User: The target is a bacterial hemerythrin-like domain-containing protein: MISIKNSPSEILKINKQNEHILNRYDIPHKSKKSIEKTSYKKDINPDFIVDVLNSFENTENIDHKLFIKYRVPLIIDYLEKSHLYYRTKRLPEIEQNIYNLITKFEDKKPLLYLFHYFFKVYQSELCKHFKEEEEKVFPYALNLYNSVYFKSKADNNLLKTQKKTAIEFMKSHRKQENDLKVLHKAILKYSPPANNLSIYQIILSQLKSFQQDLNLHASIEENVLETKLISLESYLNLK
The starting minibinder is: SESYKEEEEKKIEETQKEVIEILEEYKKNGKKLSDEEAELVELLIKKFEKLAGDNKKLKKQLKRIKKLYKAVK

Predicted structure:
């Protein structure tokens, strides 16, 4: 198991895919200082990062109870950093590799083109969903939290309106997760020539790693954030 | 924002044109989509329905895609 005493270089030696977690917090890969020390200057909670890293290794058995102890603003920060990283790094890198795979064939392969088009539309839809959460879900969550912990007097009518909108958008990650499974299944039907095997295997690895990342993201949102919001709503007696 | 919405709509429009080109080639050559290709086209159609919203140009291209799909599925 990864601990706060491990360095980024040790964490990446365990699994290269852990770079995707380190990158969204701008944690240097070659640092020999512990995660604890590396996190200090960046105002990052090292216990949270380690819980994310260990959960990322096994997304089929996510213990969301590990995350209940963390407060709403820390959870929201993670979700926002994840959205930015997916939008600017993970998704563009997958699309570029799909494009590179296609351009190595002089003959048109309609299945690969349709796969690429579906991925582009999937990416657009997912990024729209991220923006909607950032505009409608996360502000509600923070307003609710601030009302409880800083005793700010939020307008109950505003909170009720925000709640209705927020609930609608919290469930759509499961649709994107299902679409990603369809994409993965479709690309498995393609049999690459030997000289394309390397880029094809990179794409498979990227899709699997992103699927795991999105599954963890969705689990934290549904099982941790939603649970915390229900508790805060109950405390404020918000119907 | 308005600028983000316009960029996303242009990307969808371009993707619709690319899908139309593939389906037109199948129709011209009397070819049928494989099961896997048909599944992806059906999923694309569902996403285009949601993403078109009230945009008349995207709706028009989607109608063309549906017509072509019926001919080659």
């Amino acid at each position: 198991m990864i601990s706060i005493k491990n360095s980024p270089s040790e964490i990446l030696k365990i699994n290269k895919q852990n770079e995707h977690i380190l990158n969204r917090y701008d944690i240097p890969h070659k640092s020999k200082k512990s995660i604890e020390k590396t996190s200090y200057k960046k105002d990052i909670n090292p216990d949270f990062i380690v819980d994310v890293l260990n959960s990322f290794e096994n997304t089929e058995n996510i213990d969301h109870k590990l995350f209940i102890k963390y407060r709403v603003p820390l959870i929201i920060d993670y979700l926002e950093k994840s959205h930015l990283y997916y939008r600017t790094k993970r998704l563009p890198e997958i699309e570029q590799n799909i494009y590179n795979l296609i351009t190595k064939f002089e003959d048109k392969k309609p299945l690969l083109y349709l796969f690429h088009y579906f991925f582009k539309v999937y990416q657009s839809e997912l990024c729209k969903h991220f923006k909607e959460e950032e505009e409608k879900v996360f502000p509600y969550a923070l307003n609710l939290y601030n009302s409880v912990y800083f005793k700010s007097k939020a307008d109950n009518n505003l909170l009720k309106t925000q709640k209705k909108t927020a609930i609608e958008f919290m469930k759509s990650h499961r649709k994107q997760e299902n679409d990603l499974k369809v994409l993965h299944k479709a690309i498995l039907k393609y049999s690459p020539p030997a000289n394309n095997l390397s880029i094809y295997q990179i794409i498979l690895s990227q899709l699997k790693s992103f699927q795991q990342d999105l599954n963890l993201h969705a689990s934290i949102e549904e099982n941790v954030l939603e649970t915390k919001l229900i508790s805060l709503e109950s405390y404020l007696n918000l119907k | 924002s308005e600028s983000y919405k316009e960029e996303e709509e242009k990307k969808i429009e371009e993707t619709q044109k690319e899908v139309i080109e593939i389906l037109e080639e199948y129709k011209k050559n009397g070819k049928k989509l494989s099961d896997e290709e048909a599944e992806l086209v059906e999923l694309l159609i569902k996403k285009f329905e949601k993403l078109a919203g009230d945009n008349k140009k995207l709706k028009k291209q989607l109608k063309r895609i549906k017509k072509l799909y019926k001919a080659v599925k």

Reply: All structures and outcomes here come from computation, not experiment.

User: Round one makes E21I and E36R. On the binder, Glu21 grazes target Lys108, and Glu36 forms a salt bridge with target Lys189. How does binding shift, if at all?

Reply: It isn't predicted to shift, so neither edit is kept. Ile21 makes no lasting contact, while Arg36 rests against target Leu111 and Tyr190. That packing may offset the lost bridge.

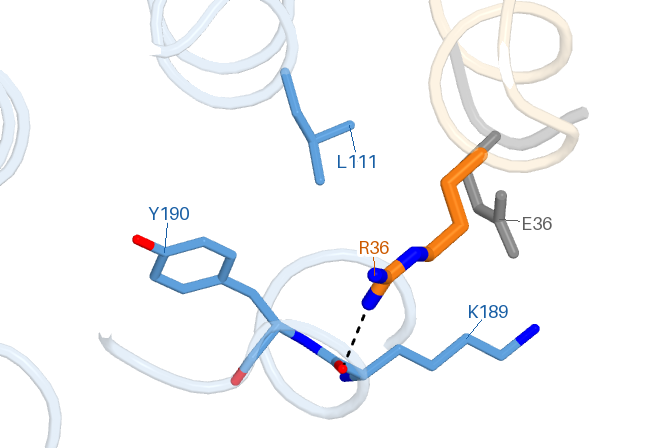
E36R near Leu111, Lys189 and Tyr190, with the old side chain gray, the new one orange and target residues blue. Here and below, any dashes link polar atoms that lie close in one sampled model; the text follows the consensus of the predictions, so the two can differ.

User: Next come L43V and K47R. Leu43 touches target Phe118 and Val182; Lys47 lies along target Phe118 and Val121 and pairs with Glu125 and Asp179. Does the variant hold on more tightly?

Reply: Seemingly not; its predicted grip loosens, and both edits are dropped. Arg47 keeps both salt bridges but leaves Phe118, and the shorter Val43 misses Val182. Reduced hydrophobic packing is a plausible cause.

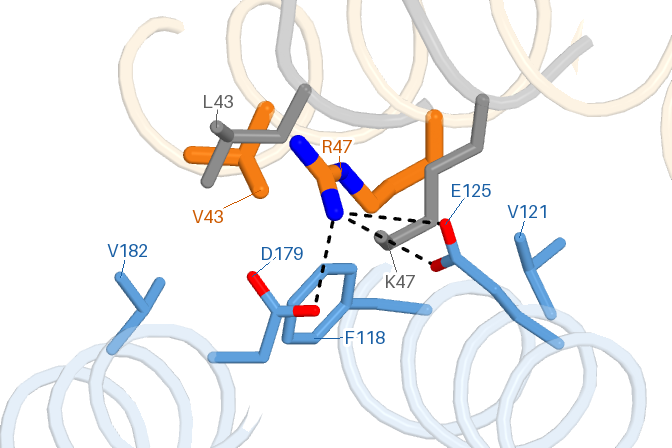
L43V and K47R beside target Phe118, Glu125, Asp179 and Val182.

User: Leu44 sits against target Phe118 and Val121, near Lys47's salt bridges. Would L44V with K47E make the binder better?

Reply: Probably not; it looks far worse, with no reliable binding pose predicted. Glu47 would face two acidic residues and valine has less reach than leucine, so either could be responsible. The starting design stays.

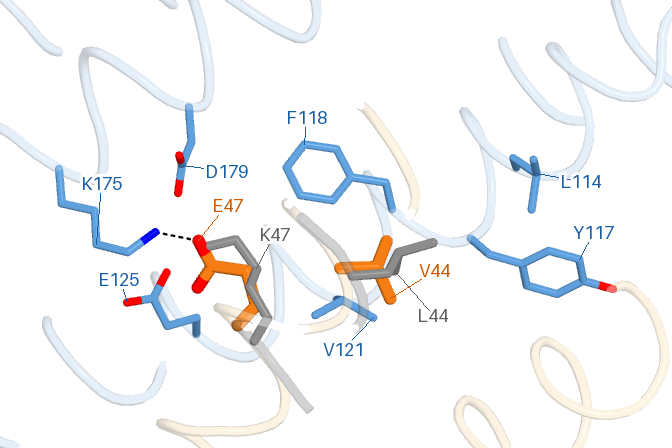
L44V and K47E near target Phe118, Val121, Glu125 and Asp179.

User: On the first helix, Ile22 contacts target Leu114 and Tyr117, and Tyr26 contacts target Pro110. What's the binding outcome of I22L with Y26F?

Reply: A predicted improvement, making this the best design so far. Leu22 adds target Tyr113, while Phe26 stays on Pro110 without the hydroxyl. This nonpolar patch may suit the pair better, though their contributions can't be separated.

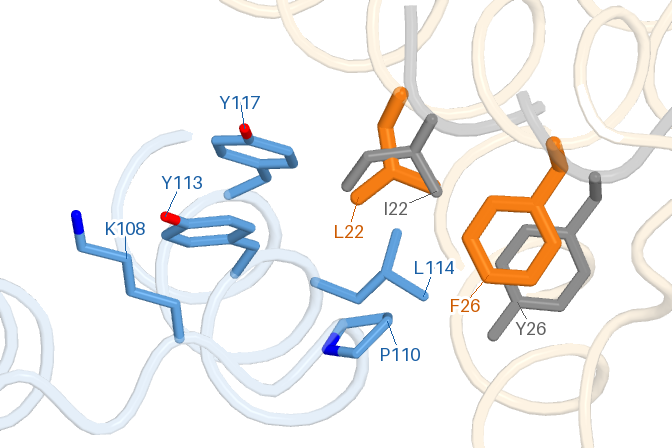
I22L and Y26F against target Pro110, Tyr113, Leu114 and Tyr117.

User: Now Y4D, T15I and L22M. Tyr4 touches target Lys131 and Lys128, hydrogen-bonding to the latter's backbone. Thr15 meets target Tyr117 and Val121, and Leu22 sits as just described. Is this an improvement over the best design so far?

Reply: No, it's predicted to be on par, and isn't kept. Asp4 pairs with Lys131 but nears target Glu135, a like charge. Ile15 adds target Lys120, which loses its bridge to binder Glu18, and Met22 trades Tyr117 for Pro110. Gains and losses may cancel.

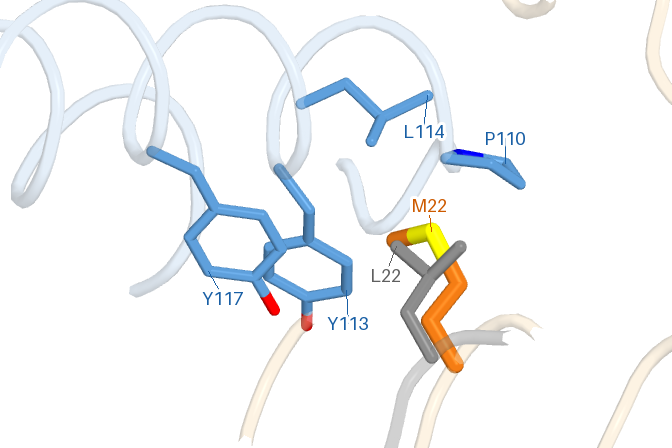
L22M among target Pro110, Tyr113, Leu114 and Tyr117.

User: Take Y4I, E8L and L51N. Tyr4 lies on target Lys128 and Lys131, Glu8 hydrogen-bonds to target Ser124, and Leu51 touches target Glu125. Do they make the association less stable?

Reply: No, the predicted association becomes more stable, and all three join the best design so far. Ile4 stays on both lysines, Leu8 spans Ser124, Glu125 and Lys128, and Asn51 hydrogen-bonds to Glu125. Binder Glu7 also gains a bridge to Lys131. Covering the carbon stems of charged side chains while giving the acid a polar partner may explain it.

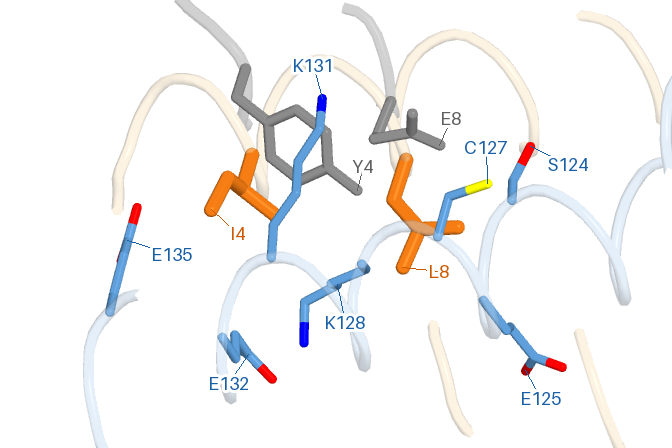
Y4I and E8L beside target Ser124, Glu125, Lys128 and Lys131.

User: Glu18 touches target Tyr117 and pairs with Lys120. Leu40 and Val41 contact target Leu114, and Leu40 also reaches Phe115. How does binding respond to E18D, L40N and V41L?

Reply: It shifts sharply downward in the prediction, leaving no trustworthy pose, so the edits are discarded. Polar asparagine on a hydrophobic patch is one suspect, but the shorter acid or larger leucine could contribute.

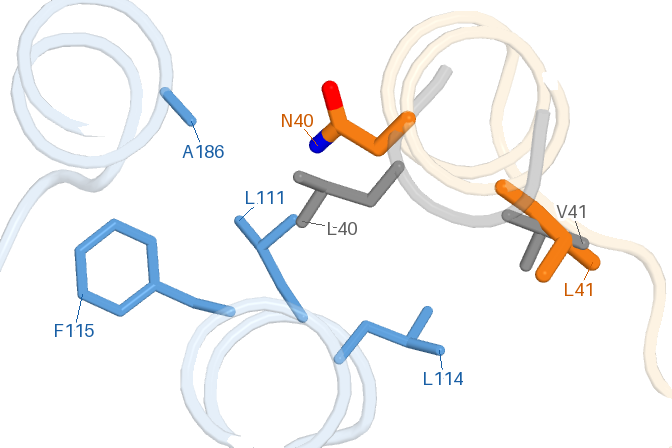
L40N and V41L laid onto the earlier pose, near target Leu114 and Phe115.

User: What about E18P, L44R and K47R? Glu18 and Lys47 hold their salt bridges, and Leu44 now lies against target Tyr117 and Phe118. Is the grip tighter?

Reply: Seemingly not; the predicted grip is far weaker, and no convincing pose emerges. Proline tends to break helices, and Arg44 would push a charge between aromatic rings. None of these edits is kept.

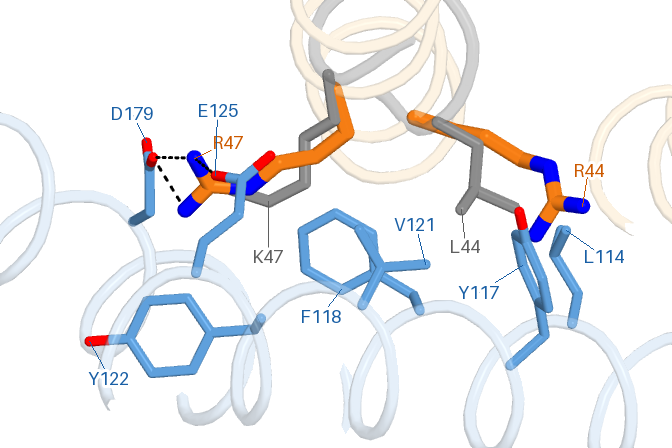
L44R and K47R near target Tyr117, Phe118, Glu125 and Asp179.

User: Ser1's backbone hydrogen-bonds to target Glu135, Leu8 covers target Ser124, Glu125 and Lys128, and Leu44 sits on the aromatic pair. Would S1V, L8A and L44K make the binder better?

Reply: Probably not; predicted binding is much worse, without a dependable pose, so they are set aside. Lys44 would likely bury a charge, and Ala8 would cover less surface.

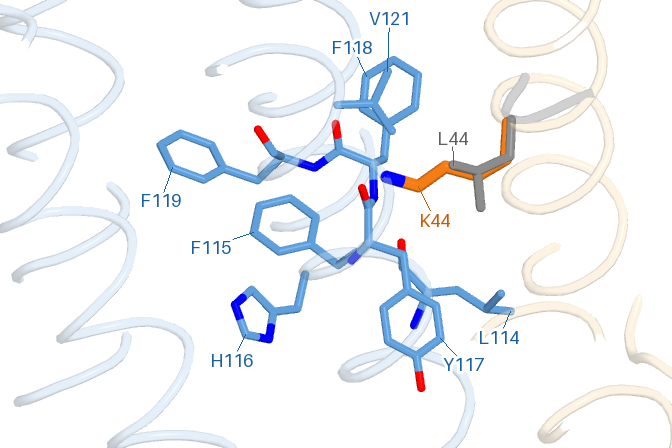
L44K laid onto the earlier pose, near target Tyr117 and Phe118.

User: Glu18 contacts target Tyr117 and Lys120, Glu37 touches target Pro110, Leu111 and Leu114, and Val41 touches Leu114. What comes of E18Y, E37N and V41I?

Reply: No meaningful change in predicted binding, so nothing carries forward. The binder repositions, with Tyr18 hydrogen-bonding to Pro110's backbone and lying against target Tyr113, Leu114 and Tyr117. Asn37 and Ile41 touch only Leu114. The ring's contacts may compensate for lost packing and salt bridges.

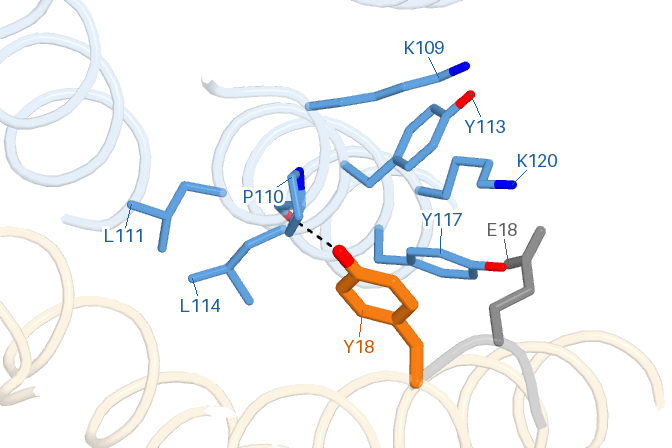
E18Y among target Pro110, Tyr113, Leu114 and Tyr117.

User: Leu8 rests on target Ser124, Glu125 and Lys128, while Glu49 has no persistent target contact. Do L8H and E49A improve on the best design so far?

Reply: No, they're predicted to be level with it, so it stands. His8 keeps those neighbors and hydrogen-bonds to Ser124; Ala49 stays off the target. Position 8 seems to accept a polar ring covering the same surface.

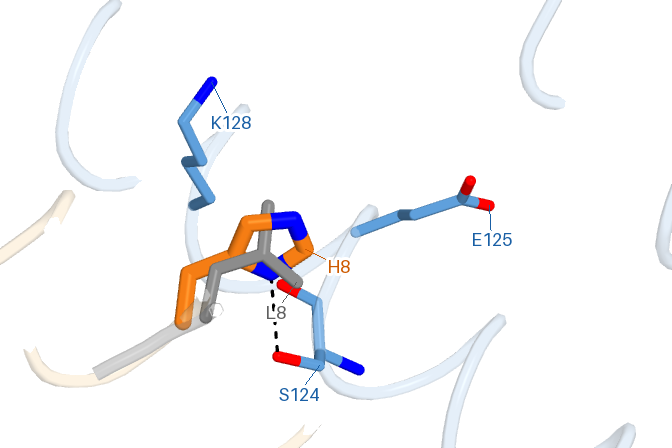
L8H beside target Ser124, Glu125 and Lys128.

User: Val19 touches target Tyr117, and Leu44 touches both Tyr117 and Phe118. Do V19F and L44Q destabilize the association?

Reply: Yes, it is predicted to be far less stable, and both are rejected. Phe19 stays on Tyr117, but Gln44 trades Phe118 for target Val121. The binder moves, and its Ile4 and Glu7 lose target Lys131. Extra bulk at 19 or polarity at 44 may unseat it.

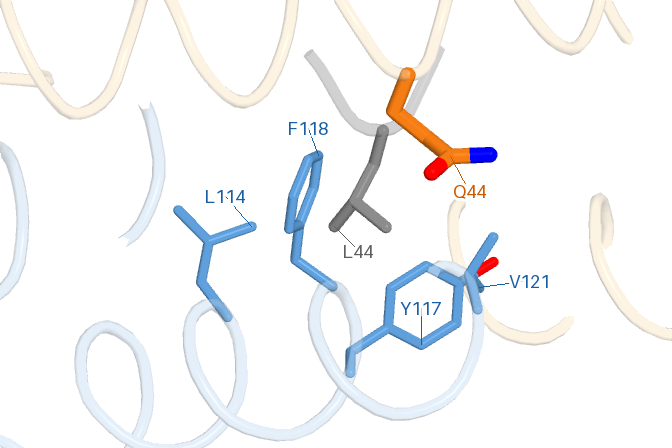
L44Q near target Tyr117, Phe118 and Val121.

User: Lys11 contacts target Ser124, and Leu44 the same two rings. Which way does binding move with K11Y and L44Y?

Reply: Steeply downward, as predicted, so neither stays. Tyr11 retains Ser124, and Tyr44 keeps both rings while hydrogen-bonding to the backbone of target Leu114 and Phe118. Yet binder Val19, Glu37 and Lys50 lose contacts, suggesting that tyrosine fits this space poorly.

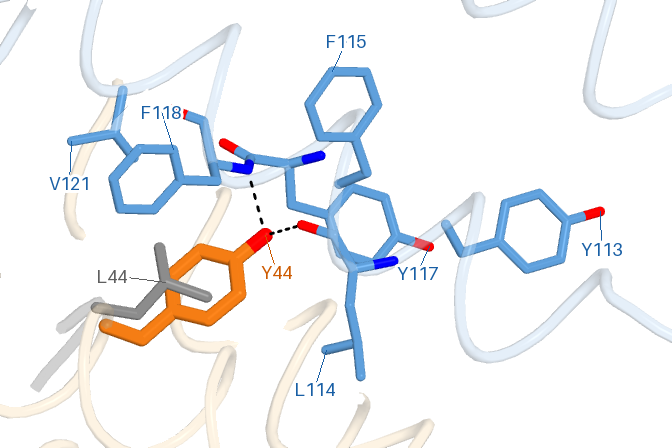
L44Y against target Leu114, Tyr117 and Phe118.

User: Glu7 pairs with target Lys131, Lys50 pairs with target Glu125, and Glu37 lies on target Pro110, Leu111 and Leu114. Do E7Y, E37F and K50H tighten the hold?

Reply: Apparently not; the modelled hold loosens greatly, and the edits are dropped. Phe37 keeps the same neighbors, but Tyr7 loses steady contact and His50 only brushes Glu125. Losing two salt bridges may matter, though Phe37 could share the blame.

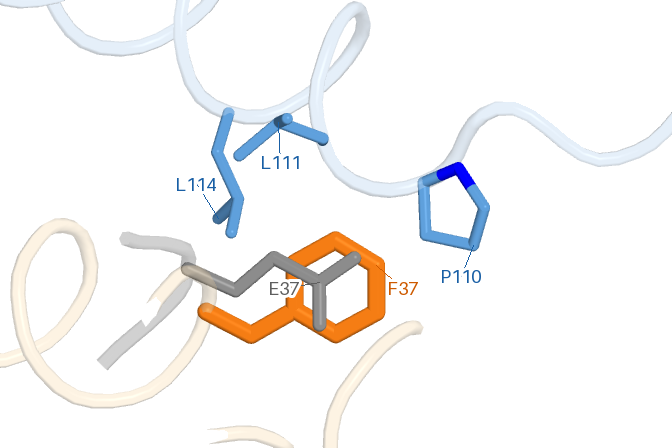
E37F beside target Pro110, Leu111 and Leu114.

User: Thr15 meets target Tyr117 and Val121, Glu37 lies by target Leu114, and Lys47 bridges target Glu125 and Asp179. Would T15F, E37F and K47E help?

Reply: Probably not; predicted binding is far worse, with no credible pose, so none is kept. Charge repulsion at 47 is again plausible, and the added rings may crowd the interface.

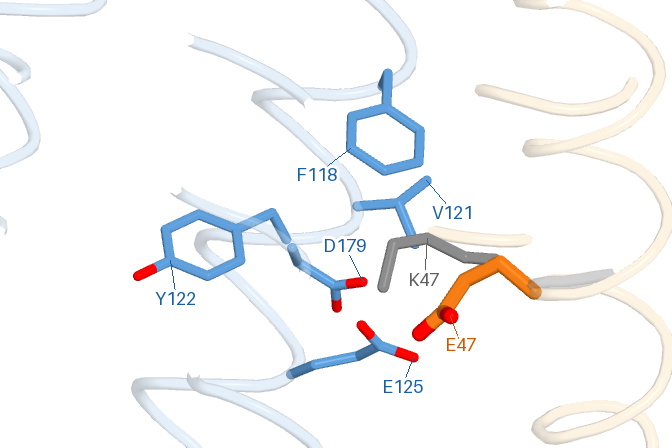
K47E laid onto the earlier pose, near target Glu125 and Asp179.

User: Which design is best overall, and what does this target want?

Reply: The round six design, carrying Y4I, E8L, I22L, Y26F and L51N, has a confidently modelled interface and is predicted to bind far better than the start: SESIKEELEKKIEETQKEVIELLEEFKKNGKKLSDEEAELVELLIKKFEKNAGDNKKLKKQLKRIKKLYKAVK

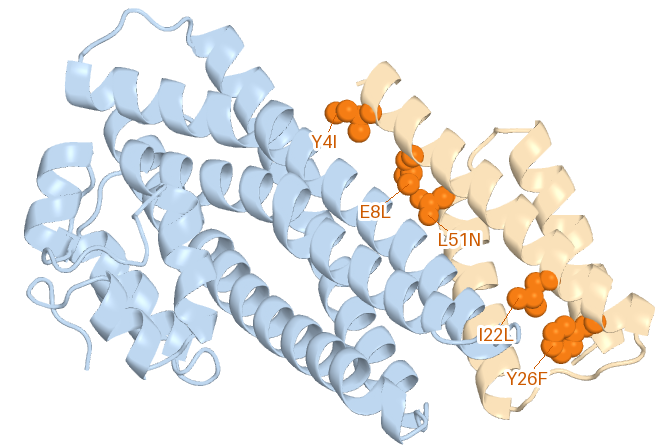
The final complex, target pale blue and binder pale orange, with changed side chains as orange spheres.

The predictions favor a hydrophobic center, with binder Leu40, Leu43 and Leu44 against the patch formed by target Leu114, Phe115, Tyr117 and Phe118. They also favor Leu22 and Phe26 near target Pro110, and Ile4 with leucine or histidine at 8 along target Lys128. Around these, they favor complementary polar groups: binder Lys47 facing target Glu125 and Asp179, Lys50 and Asn51 facing Glu125, and Glu7 facing target Lys131.

Edits always came in groups, so individual effects are inferred. Still, the predictions argue against an acid at 47, a polar residue at 40, phenylalanine at 37 and, most consistently, replacing Leu44, whether with something smaller, larger, polar or charged.